The target is the FlgN protein from Eubacteriales.

Target sequence: MNEFQEAIQKMILLFRDLTAIESKMLEAAREKRIGLLENYMTKEQAFIMQLKALEREKDKAQTEAGYQKMSFREILEVLSEEKRGRFLPLFRELSREVQMFQETHEDLTMIVTVNLRQINKRLDGTEGYISRRV

Starting minibinder: MITLDDLLREAREELREAGVDEGEEAARFLRWLKSEFEEEEDDDDDDDSPETQAYRRAIFRRYIFFFIIFRLFKDLR

Here is the predicted structure of the unmutated complex.
Amino acid sequence: MNEFQEAIQKMILLFRDLTAIESKMLEAAREKRIGLLENYMTKEQAFIMQLKALEREKDKAQTEAGYQKMSFREILEVLSEEKRGRFLPLFRELSREVQMFQETHEDLTMIVTVNLRQINKRLDGTEGYISRRV
Amino acid sequence: MITLDDLLREAREELREAGVDEGEEAARFLRWLKSEFEEEEDDDDDDDSPETQAYRRAIFRRYIFFFIIFRLFKDLR
Repeated sequence: MNEFQEAIQKMILLFRDLTAIESKMLEAAREKRIGLLENYMTKEQAFIMQLKALEREKDKAQTEAGYQKMSFREILEVLSEEKRGRFLPLFRELSREVQMFQETHEDLTMIVTVNLRQINKRLDGTEGYISRRV
Repeated sequence: MITLDDLLREAREELREAGVDEGEEAARFLRWLKSEFEEEEDDDDDDDSPETQAYRRAIFRRYIFFFIIFRLFKDLR
């Protein structure tokens, strides 16, 4: 149970670090400093192994706590009131950090896309049908 | 010069390293990614400066990184 709580706390910190890196990428993209953007992308890519290891740590700790393959919502439903008071704030904080990361990442993707289109200013492409539905 | 095939090969390798390269979701994502960039490339393929290629790679990498996060931590969205 302590290992599961620690894993959630580590996830909160990791998403904060990702958001901080992507905020710097966003600044670099707005300033059209593609080399600096690339440097931050390399630093972000180095987090992939840490992300994978943390997911495994969380899954292992979740399983050892008896919540194998359960969502956070399902876990909250079966926790004692004492444990729910401890974990609900942590799950809420994690959700906020994930949403912050997701919003920052979406903004970054848009700015980089806009920068590319500004370089490629082609009037002939105005009637193209490009779908992003997946 | 960096081709779409080069970018897709790199994407598959990154998904494999992250442990999210198998299953229908990964296959669907890679097909979508190919389709999205292939159609755009056909309209503007003659003016690939180093700067243009760097931005294309950056966009590609943004989608790949988001997919990896989403697959690893799907329950958190």

All structures and outcomes here come from computation, and none has been measured in an experiment.

Is the Phe65Trp variant a stronger binder? No, it is predicted to be far weaker. The binder's Phe65, on helix 3, nestles among the target's Leu18, Glu44, Ile48, Leu51, Phe101 and His105. Tryptophan keeps only Glu44 and Ile48, and the binder shifts, which suggests that the larger ring does not fit. The starting design remains the current lead.

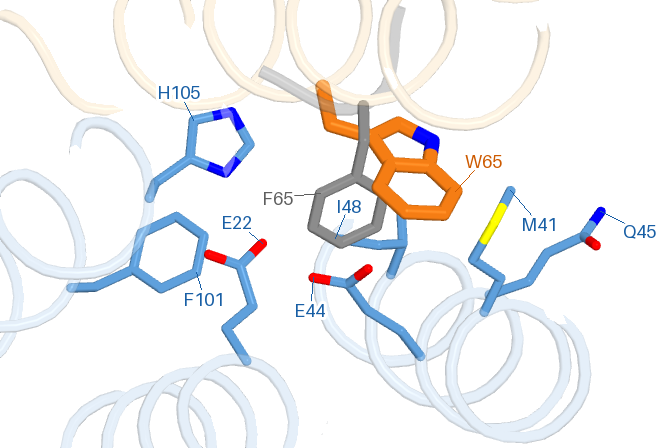
Phe65Trp near target Glu44, Ile48, Phe101 and His105, with the old side chain gray, the new one orange and target residues blue. Here and below, any dashes link polar atoms that lie close in one sampled model; the text counts only contacts that most of the models share.

What happens to binding if we go with Ala18Ser/Glu39Pro/Ala54Leu/Arg62Lys? Predicted binding gets much weaker. On helix 3, Arg62 forms salt bridges with target Glu22 and Glu44 and lies against Met41, His105, Leu108 and Thr109, whereas lysine holds only His105. The binder's Leu54 touches more target than alanine did, Ser18 and Pro39 make no lasting contact, and the binder moves. Lost packing, crowding or a proline in helix 2 could each be responsible.

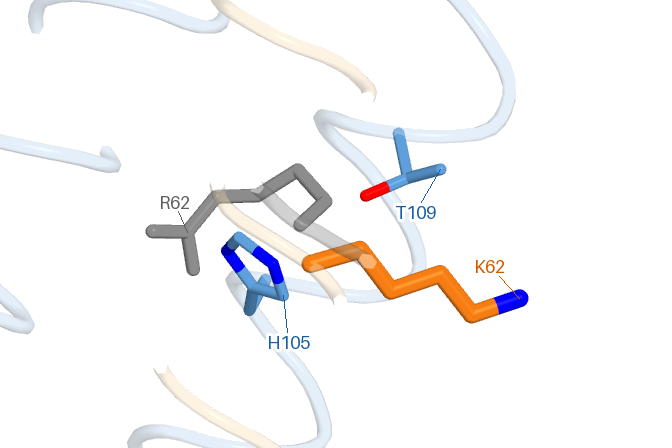
Arg62Lys beside target His105 and Thr109, with the old binder laid onto the new pose.

Is Glu36Lys likely to hurt the interaction? No, the predicted interaction stays about the same. This helix 2 position has no lasting contact with the target in either form, which probably explains why its charge can be reversed. The substitution is not kept.

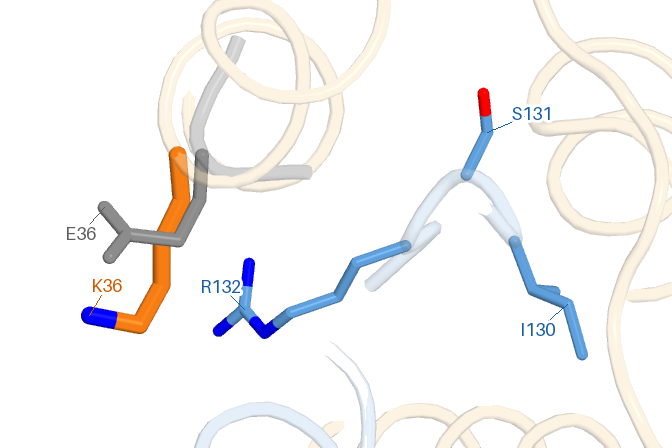
Glu36Lys with target Ile130, Ser131 and Arg132.

Should we expect Tyr55Ser to leave binding intact, or change it? Expect a large change for the worse. Tyr55, on helix 3, spreads across the target's Ile34, Val112, Asn115, Leu116 and Ile119. With serine, no reliable complex emerges. A small polar side chain presumably cannot cover this mostly hydrophobic patch.

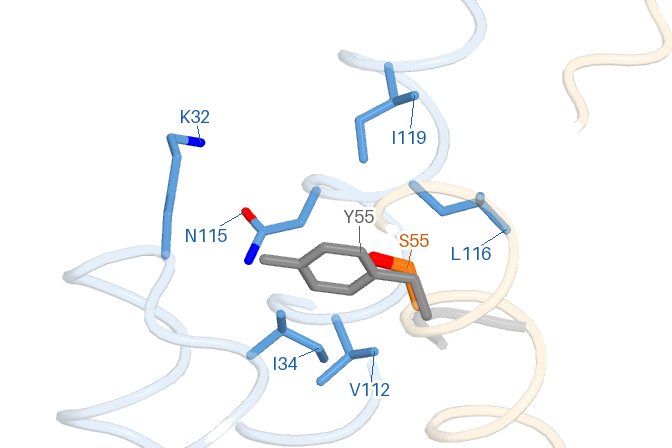
Tyr55Ser laid onto the earlier pose, among target Ile34, Val112, Leu116 and Ile119.

Does Arg62Leu leave binding increased, decreased or unchanged? Increased, by prediction. Leucine gives up the salt bridges to target Glu22 and Glu44, but keeps the packing against Met41, His105, Leu108 and Thr109 and the backbone hydrogen bond to His105. It also reaches target Val112, while the binder's Arg61 gains a hydrogen bond to target Thr42. These largely nonpolar surroundings seem to suit leucine better than a charged group, which is costly to pull out of water. This variant becomes the current lead.

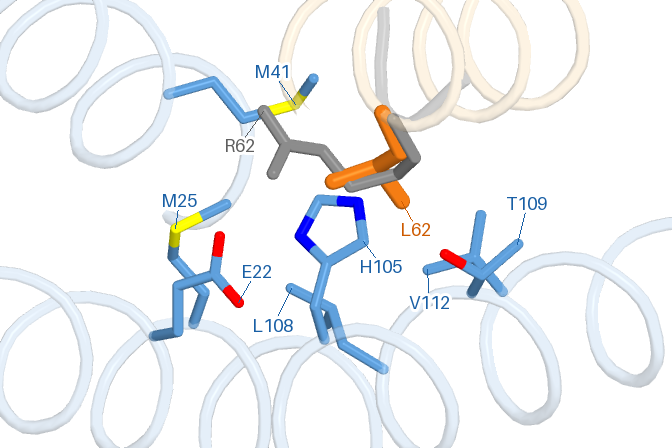
Arg62Leu among target Glu22, Met41, His105, Leu108, Thr109 and Val112.

Does Glu17Asp impair binding? No, modelled binding is left intact. In the current lead, Glu17 on helix 1 only grazes target Lys52, and aspartate makes a backbone hydrogen bond to it. That brings no clear benefit, so glutamate stays.

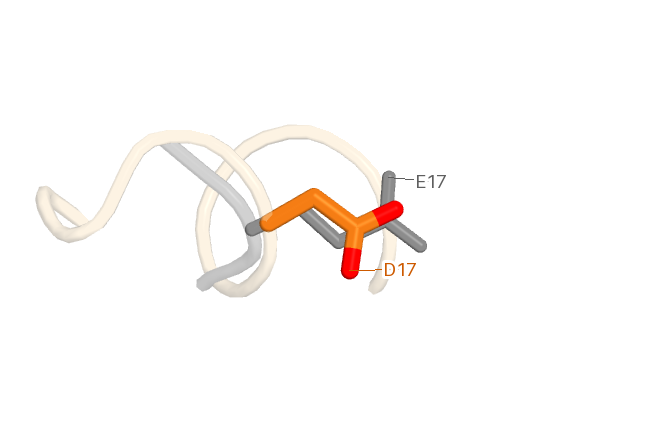
Glu17Asp, with no target residue close enough to draw.

Is the Arg56Val/Tyr63Leu/Phe73Met/Leu76Phe variant a stronger binder? No, it is predicted to be weaker. On helix 3, Val56 settles against target Leu116, but Leu63 loses target Thr109. In the binder's tail loop, Met73 trades target Met11 and Glu55 for Phe15, and Phe76 trades target Phe15 and Val98 for Lys58. The binder's Phe65 also slips off target Leu18 and Phe101. Disturbed hydrophobic packing is a plausible cause, though no single substitution can be blamed.

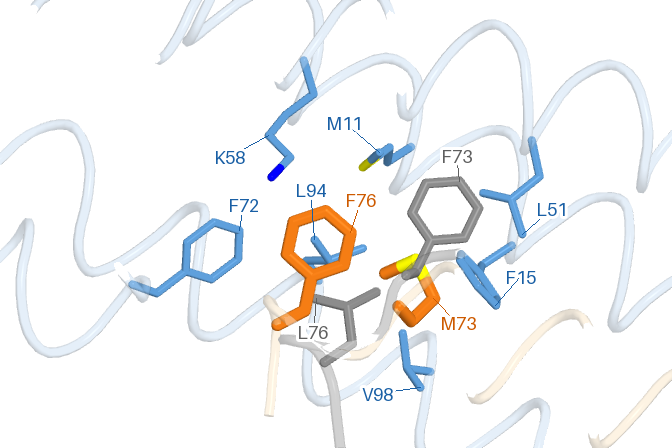
Leu76Phe and Phe73Met near target Met11, Phe15, Leu51, Phe72 and Leu94.

What happens if we go with Asp48Ser/Ile59Leu/Arg61Lys/Phe65Thr? Very little, as predicted binding is roughly unchanged. Binder loop position 48 stays clear of the target. On helix 3, Leu59 keeps only target Val112, Lys61 loses the hydrogen bonds to target Thr42 and Gln45, and Thr65 touches just target Ile48 and His105. New contacts, including a salt bridge from binder Arg57 to target Glu38, may compensate. Position 65 can evidently take a smaller residue in this company, but the current lead stands.

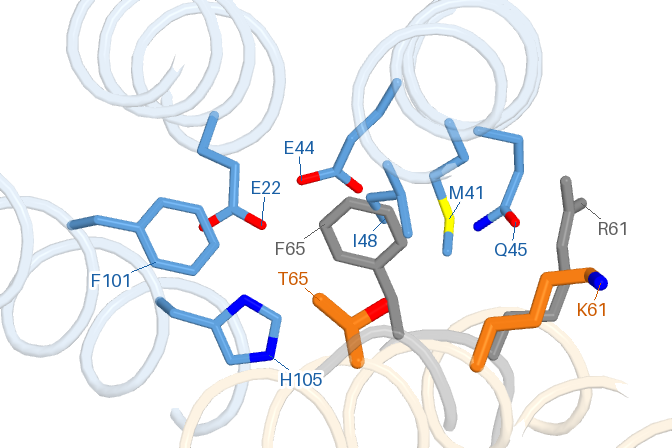
Phe65Thr and Arg61Lys near target Met41, Gln45, Ile48 and His105.

Is Asp75Leu likely to hurt the interaction? Yes, the prediction is that it does. Asp75, in the tail loop, forms a salt bridge with target Lys58, while leucine rests against target Glu55, a poor partner for a greasy side chain. The binder's Arg61 also loses its hydrogen bonds to target Thr42 and Gln45. The cost may come from these changes together, so the salt bridge need not be the cause.

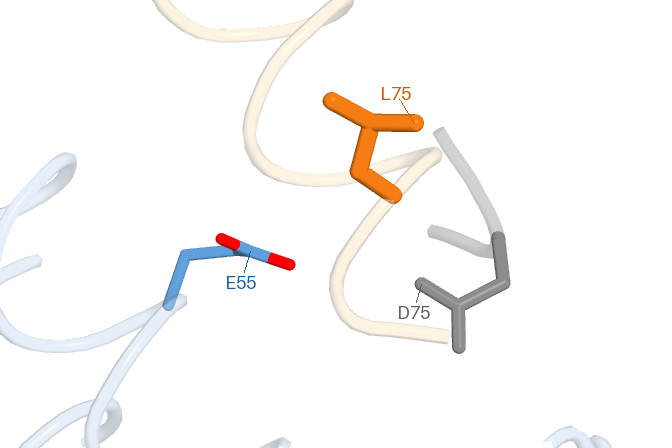
Asp75Leu beside target Glu55, with the old binder laid onto the new pose.

Should we expect Glu51Asp/Tyr55Ser/Arg56Ser/Phe65Ile to leave binding intact, or change it? Expect it to become far worse, with no dependable placement of the binder. In the current lead, Glu51 touches target Ile119 and pairs with target Arg122, Arg56 brushes target Leu116, and both aromatic rings are well packed. Tyr55Ser caused a similar collapse alone and may suffice here, so we learn little about the other substitutions.

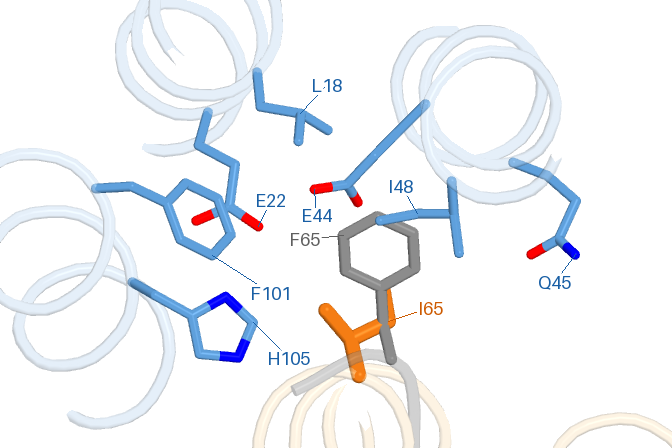
Phe65Ile with target Leu18, Glu44, Ile48 and Phe101.

With Phe73Tyr, is binding increased, decreased or unchanged? Predicted binding is decreased. The tail's Phe73 sits against target Met11, Leu51 and Glu55. Tyrosine leaves Leu51, reaches target Phe15 and Val98, and hydrogen bonds to Glu55. Along helix 3, the binder's Arg61, Leu62 and Phe66 lose some contact, while salt bridges appear elsewhere. These mixed changes do not clearly explain the decline.

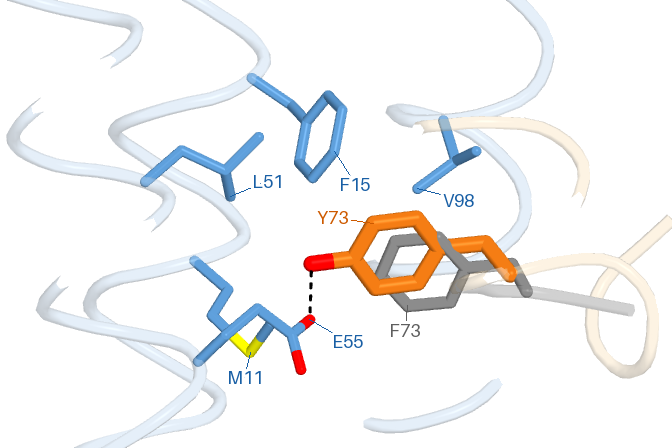
Phe73Tyr among target Met11, Phe15, Leu51, Glu55 and Val98, with the old binder laid onto the new pose.

Does Asp47Val/Thr52Val/Ile59Val/Leu76Ala impair binding? No, computed binding holds about level. The binder's Val47 makes no lasting contact, Val52 only skims the region around target Leu116, and Val59 keeps just target Val112. Ala76 gives up leucine's close fit with target Met11, Phe15, Phe72, Leu94 and Val98, and the binder's Asp75 loses its salt bridge. A well-packed residue can apparently be dispensable. None of these substitutions is carried forward.

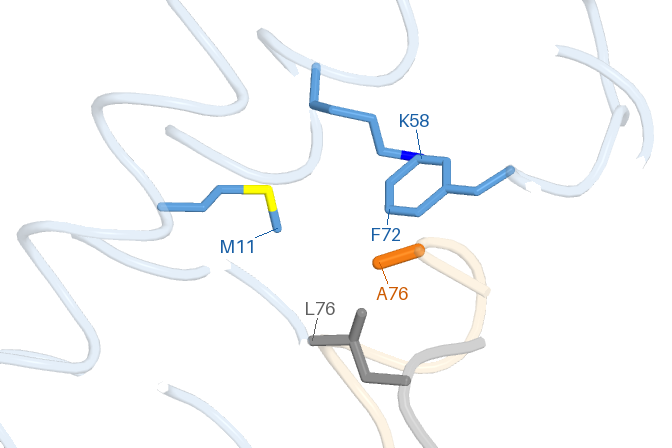
Leu76Ala near target Met11, Lys58 and Phe72, with the old binder laid onto the new pose.

Is the Glu40Gln/Thr52Val/Phe65His/Leu76Glu variant a stronger binder? No, it is predicted to bind about as well. Gln40 on helix 2 stays off the target, and Val52 keeps threonine's contact with target Leu116. His65 retains target Ile48 and hydrogen bonds to target Glu44. Glu76 forms a salt bridge with target Lys58, although it also approaches the like charge of target Glu55. Polar contacts may be offsetting lost hydrophobic ones, and the current lead is unchanged.

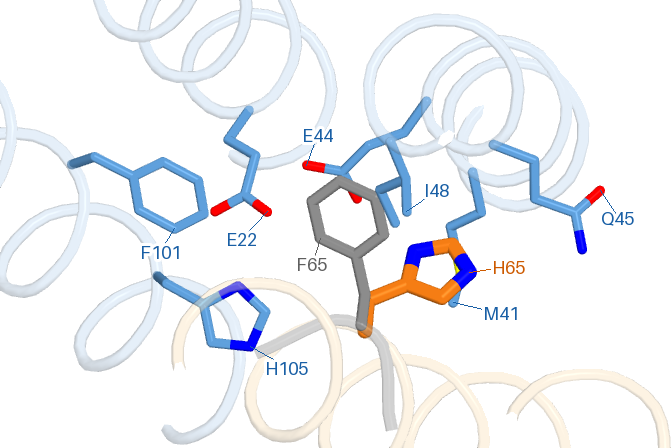
Phe65His near target Glu44, Ile48, Phe101 and His105.

What happens if we go with Gly19Asn/Thr52Lys/Tyr55Lys/Phe65Leu? Predicted binding gets far weaker, and no trustworthy complex is found. In the current lead, loop residue Gly19 grazes target Lys52, Phe65 lies by target Ile48, and both Thr52 and Tyr55 touch target Leu116. Putting lysines on that last, hydrophobic patch is a likely cause, consistent with the earlier losses of Tyr55, but this step does not isolate it.

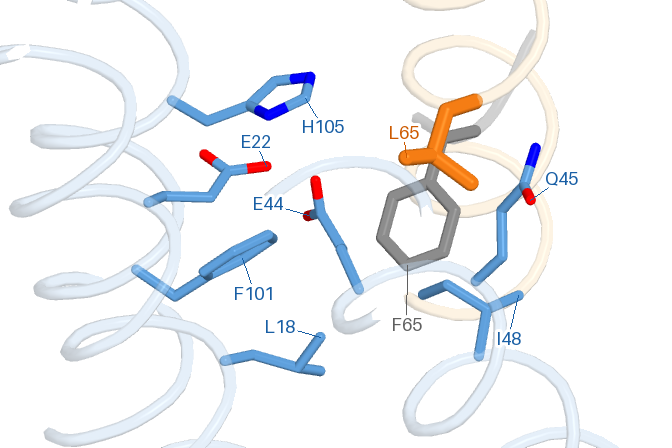
Phe65Leu with target Leu18, Glu44, Ile48 and Phe101.

Is Asp47Asn likely to hurt the interaction? No, the modelled interaction stays much the same. Asp47, at the end of helix 2, hardly reaches target Leu123, and asparagine makes no lasting contact. There seems little to gain or lose here, and aspartate stays.

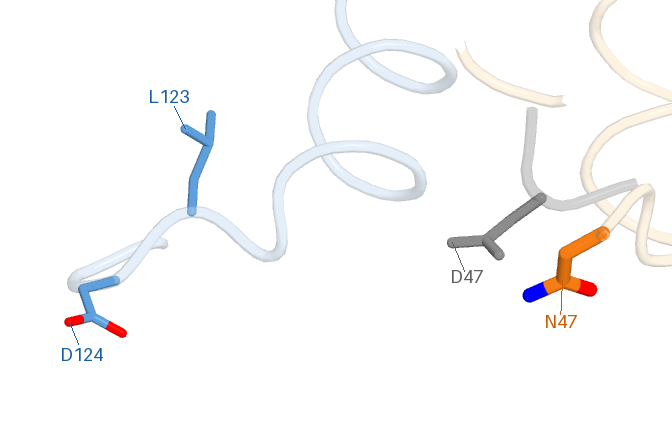
Asp47Asn near target Leu123 and Asp124.

Should we expect Arg56Met/Tyr63Ala/Phe66Leu/Leu76Val to leave binding intact, or change it? Expect it to stay intact. Met56 leans on target Leu116, Ala63 lets go of target Thr109, Leu66 keeps target His105 but not Gln102, and Val76 retains target Leu94 and Val98. Large side chains at binder positions 63, 66 and 76 appear optional in this combination, which is not adopted.

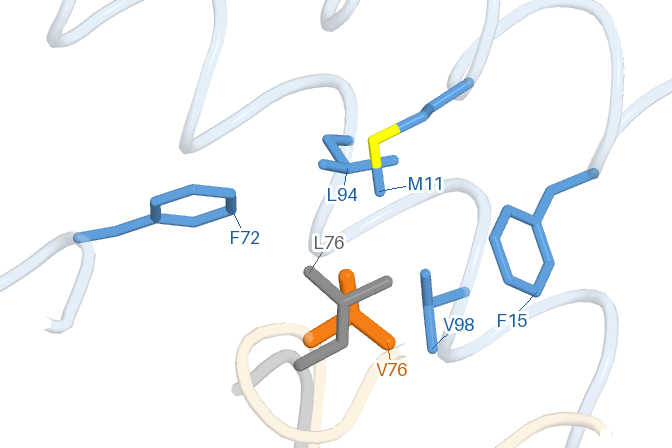
Leu76Val among target Met11, Phe15, Phe72, Leu94 and Val98.

How would you classify binding after Asp47Glu/Thr52Asp/Ala58Glu/Ile68Tyr: increased, decreased or unchanged? Greatly decreased, by prediction, with no credible bound arrangement. In the current lead, Thr52 rests on target Leu116 and Ala58 on target Met41, while Asp47 and Ile68 only brush the target. Forcing carboxylates against those nonpolar side chains could be costly, though the bulkier Tyr68 may contribute too.

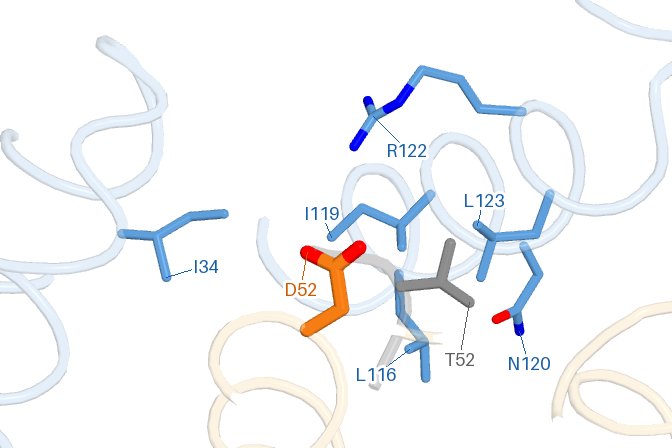
Thr52Asp with target Ile34, Leu116, Ile119 and Leu123.

Does Arg56Tyr/Leu62Arg/Phe70Tyr/Leu72Tyr impair binding? Yes, predicted binding is severely impaired, and the binder cannot be placed reliably. Restoring Arg62 undoes the earlier gain, yet the starting design formed a modelled complex with it, so the tyrosines probably share the blame. Arg56 scarcely meets the target, but Phe70 lies against target Val98 and Phe101, and Leu72 against target Leu51 and Lys52, where extra bulk or a hydroxyl may fit poorly.

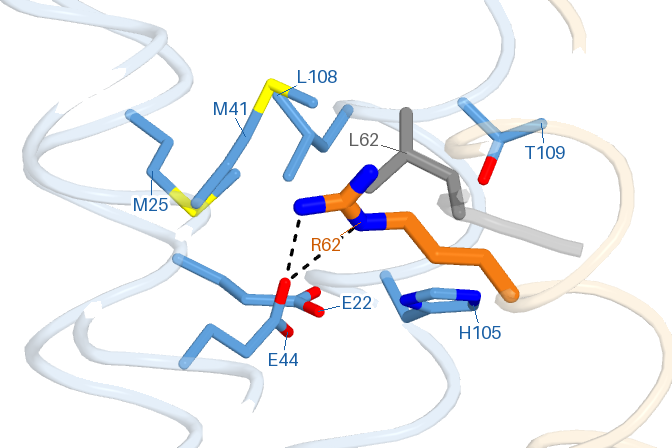
Leu62Arg with target Glu22, Met41, Glu44, His105 and Leu108.

Is the Asp44Met/Tyr55Trp/Phe66Lys/Arg77Ser variant a stronger binder? Yes, it is predicted to be stronger, and it becomes the current lead. Trp55 keeps all of tyrosine's partners and adds target Lys32 and Leu37. Lys66 still lies along target His105 and gains a salt bridge to target Glu106, while the binder's Phe70 picks up target Gln102. The binder's Met44 and Ser77 make no lasting contact. The broader ring and the new charge pair are the likeliest contributors, although neither is tested alone.

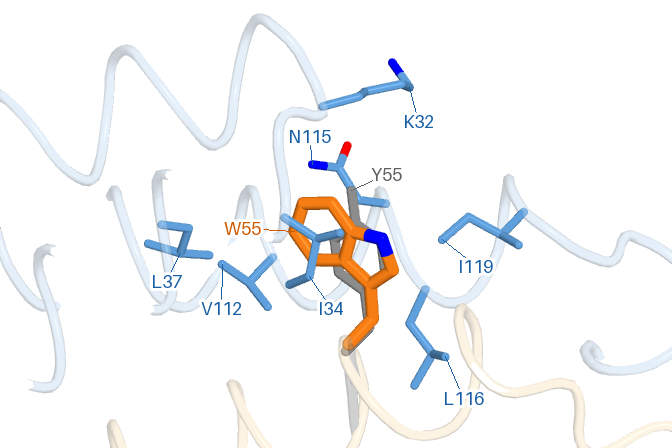
Tyr55Trp among target Lys32, Ile34, Leu37, Val112, Asn115, Leu116 and Ile119.

The best design overall therefore carries Asp44Met/Tyr55Trp/Arg62Leu/Phe66Lys/Arg77Ser and is predicted to bind better than the start.

Final sequence: MITLDDLLREAREELREAGVDEGEEAARFLRWLKSEFEEEEDDMDDDDSPETQAWRRAIFRLYIFKFIIFRLFKDLS

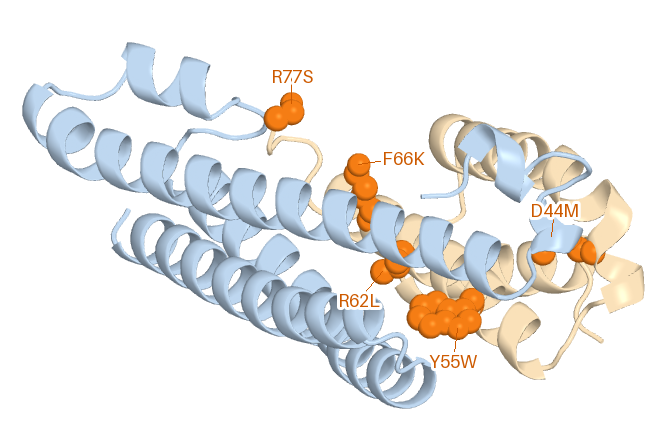
The whole final complex, with the target pale blue, the binder pale orange and the side chains that differ from the start as orange spheres.

So what does this target want from a binder? The predictions favor a long, mostly hydrophobic face on helix 3. Position 55 calls for a large aromatic side chain, tyrosine or tryptophan, over the target's Ile34, Val112, Leu116 and Ile119. Position 62 does better with leucine than with arginine, even at the price of salt bridges. The best design also keeps a small Ala58 and nonpolar Ile69, Phe70 and Leu72, with charged residues where they find partners: Lys66 with target Glu106, and Asp75 with target Lys58. In the tail, phenylalanine is preferred to tyrosine at 73.

Binder positions 59, 63, 65 and 76 are more forgiving than their contacts suggest, at least in the combinations tried, and single substitutions at 17, 36 and 47 make little difference. The predictions argue against serine at 55, tryptophan at 65 and leucine at 75. Less certainly, because those substitutions came in groups, they also discourage charges at 52, 55 and 58 and tyrosines at 70 and 72.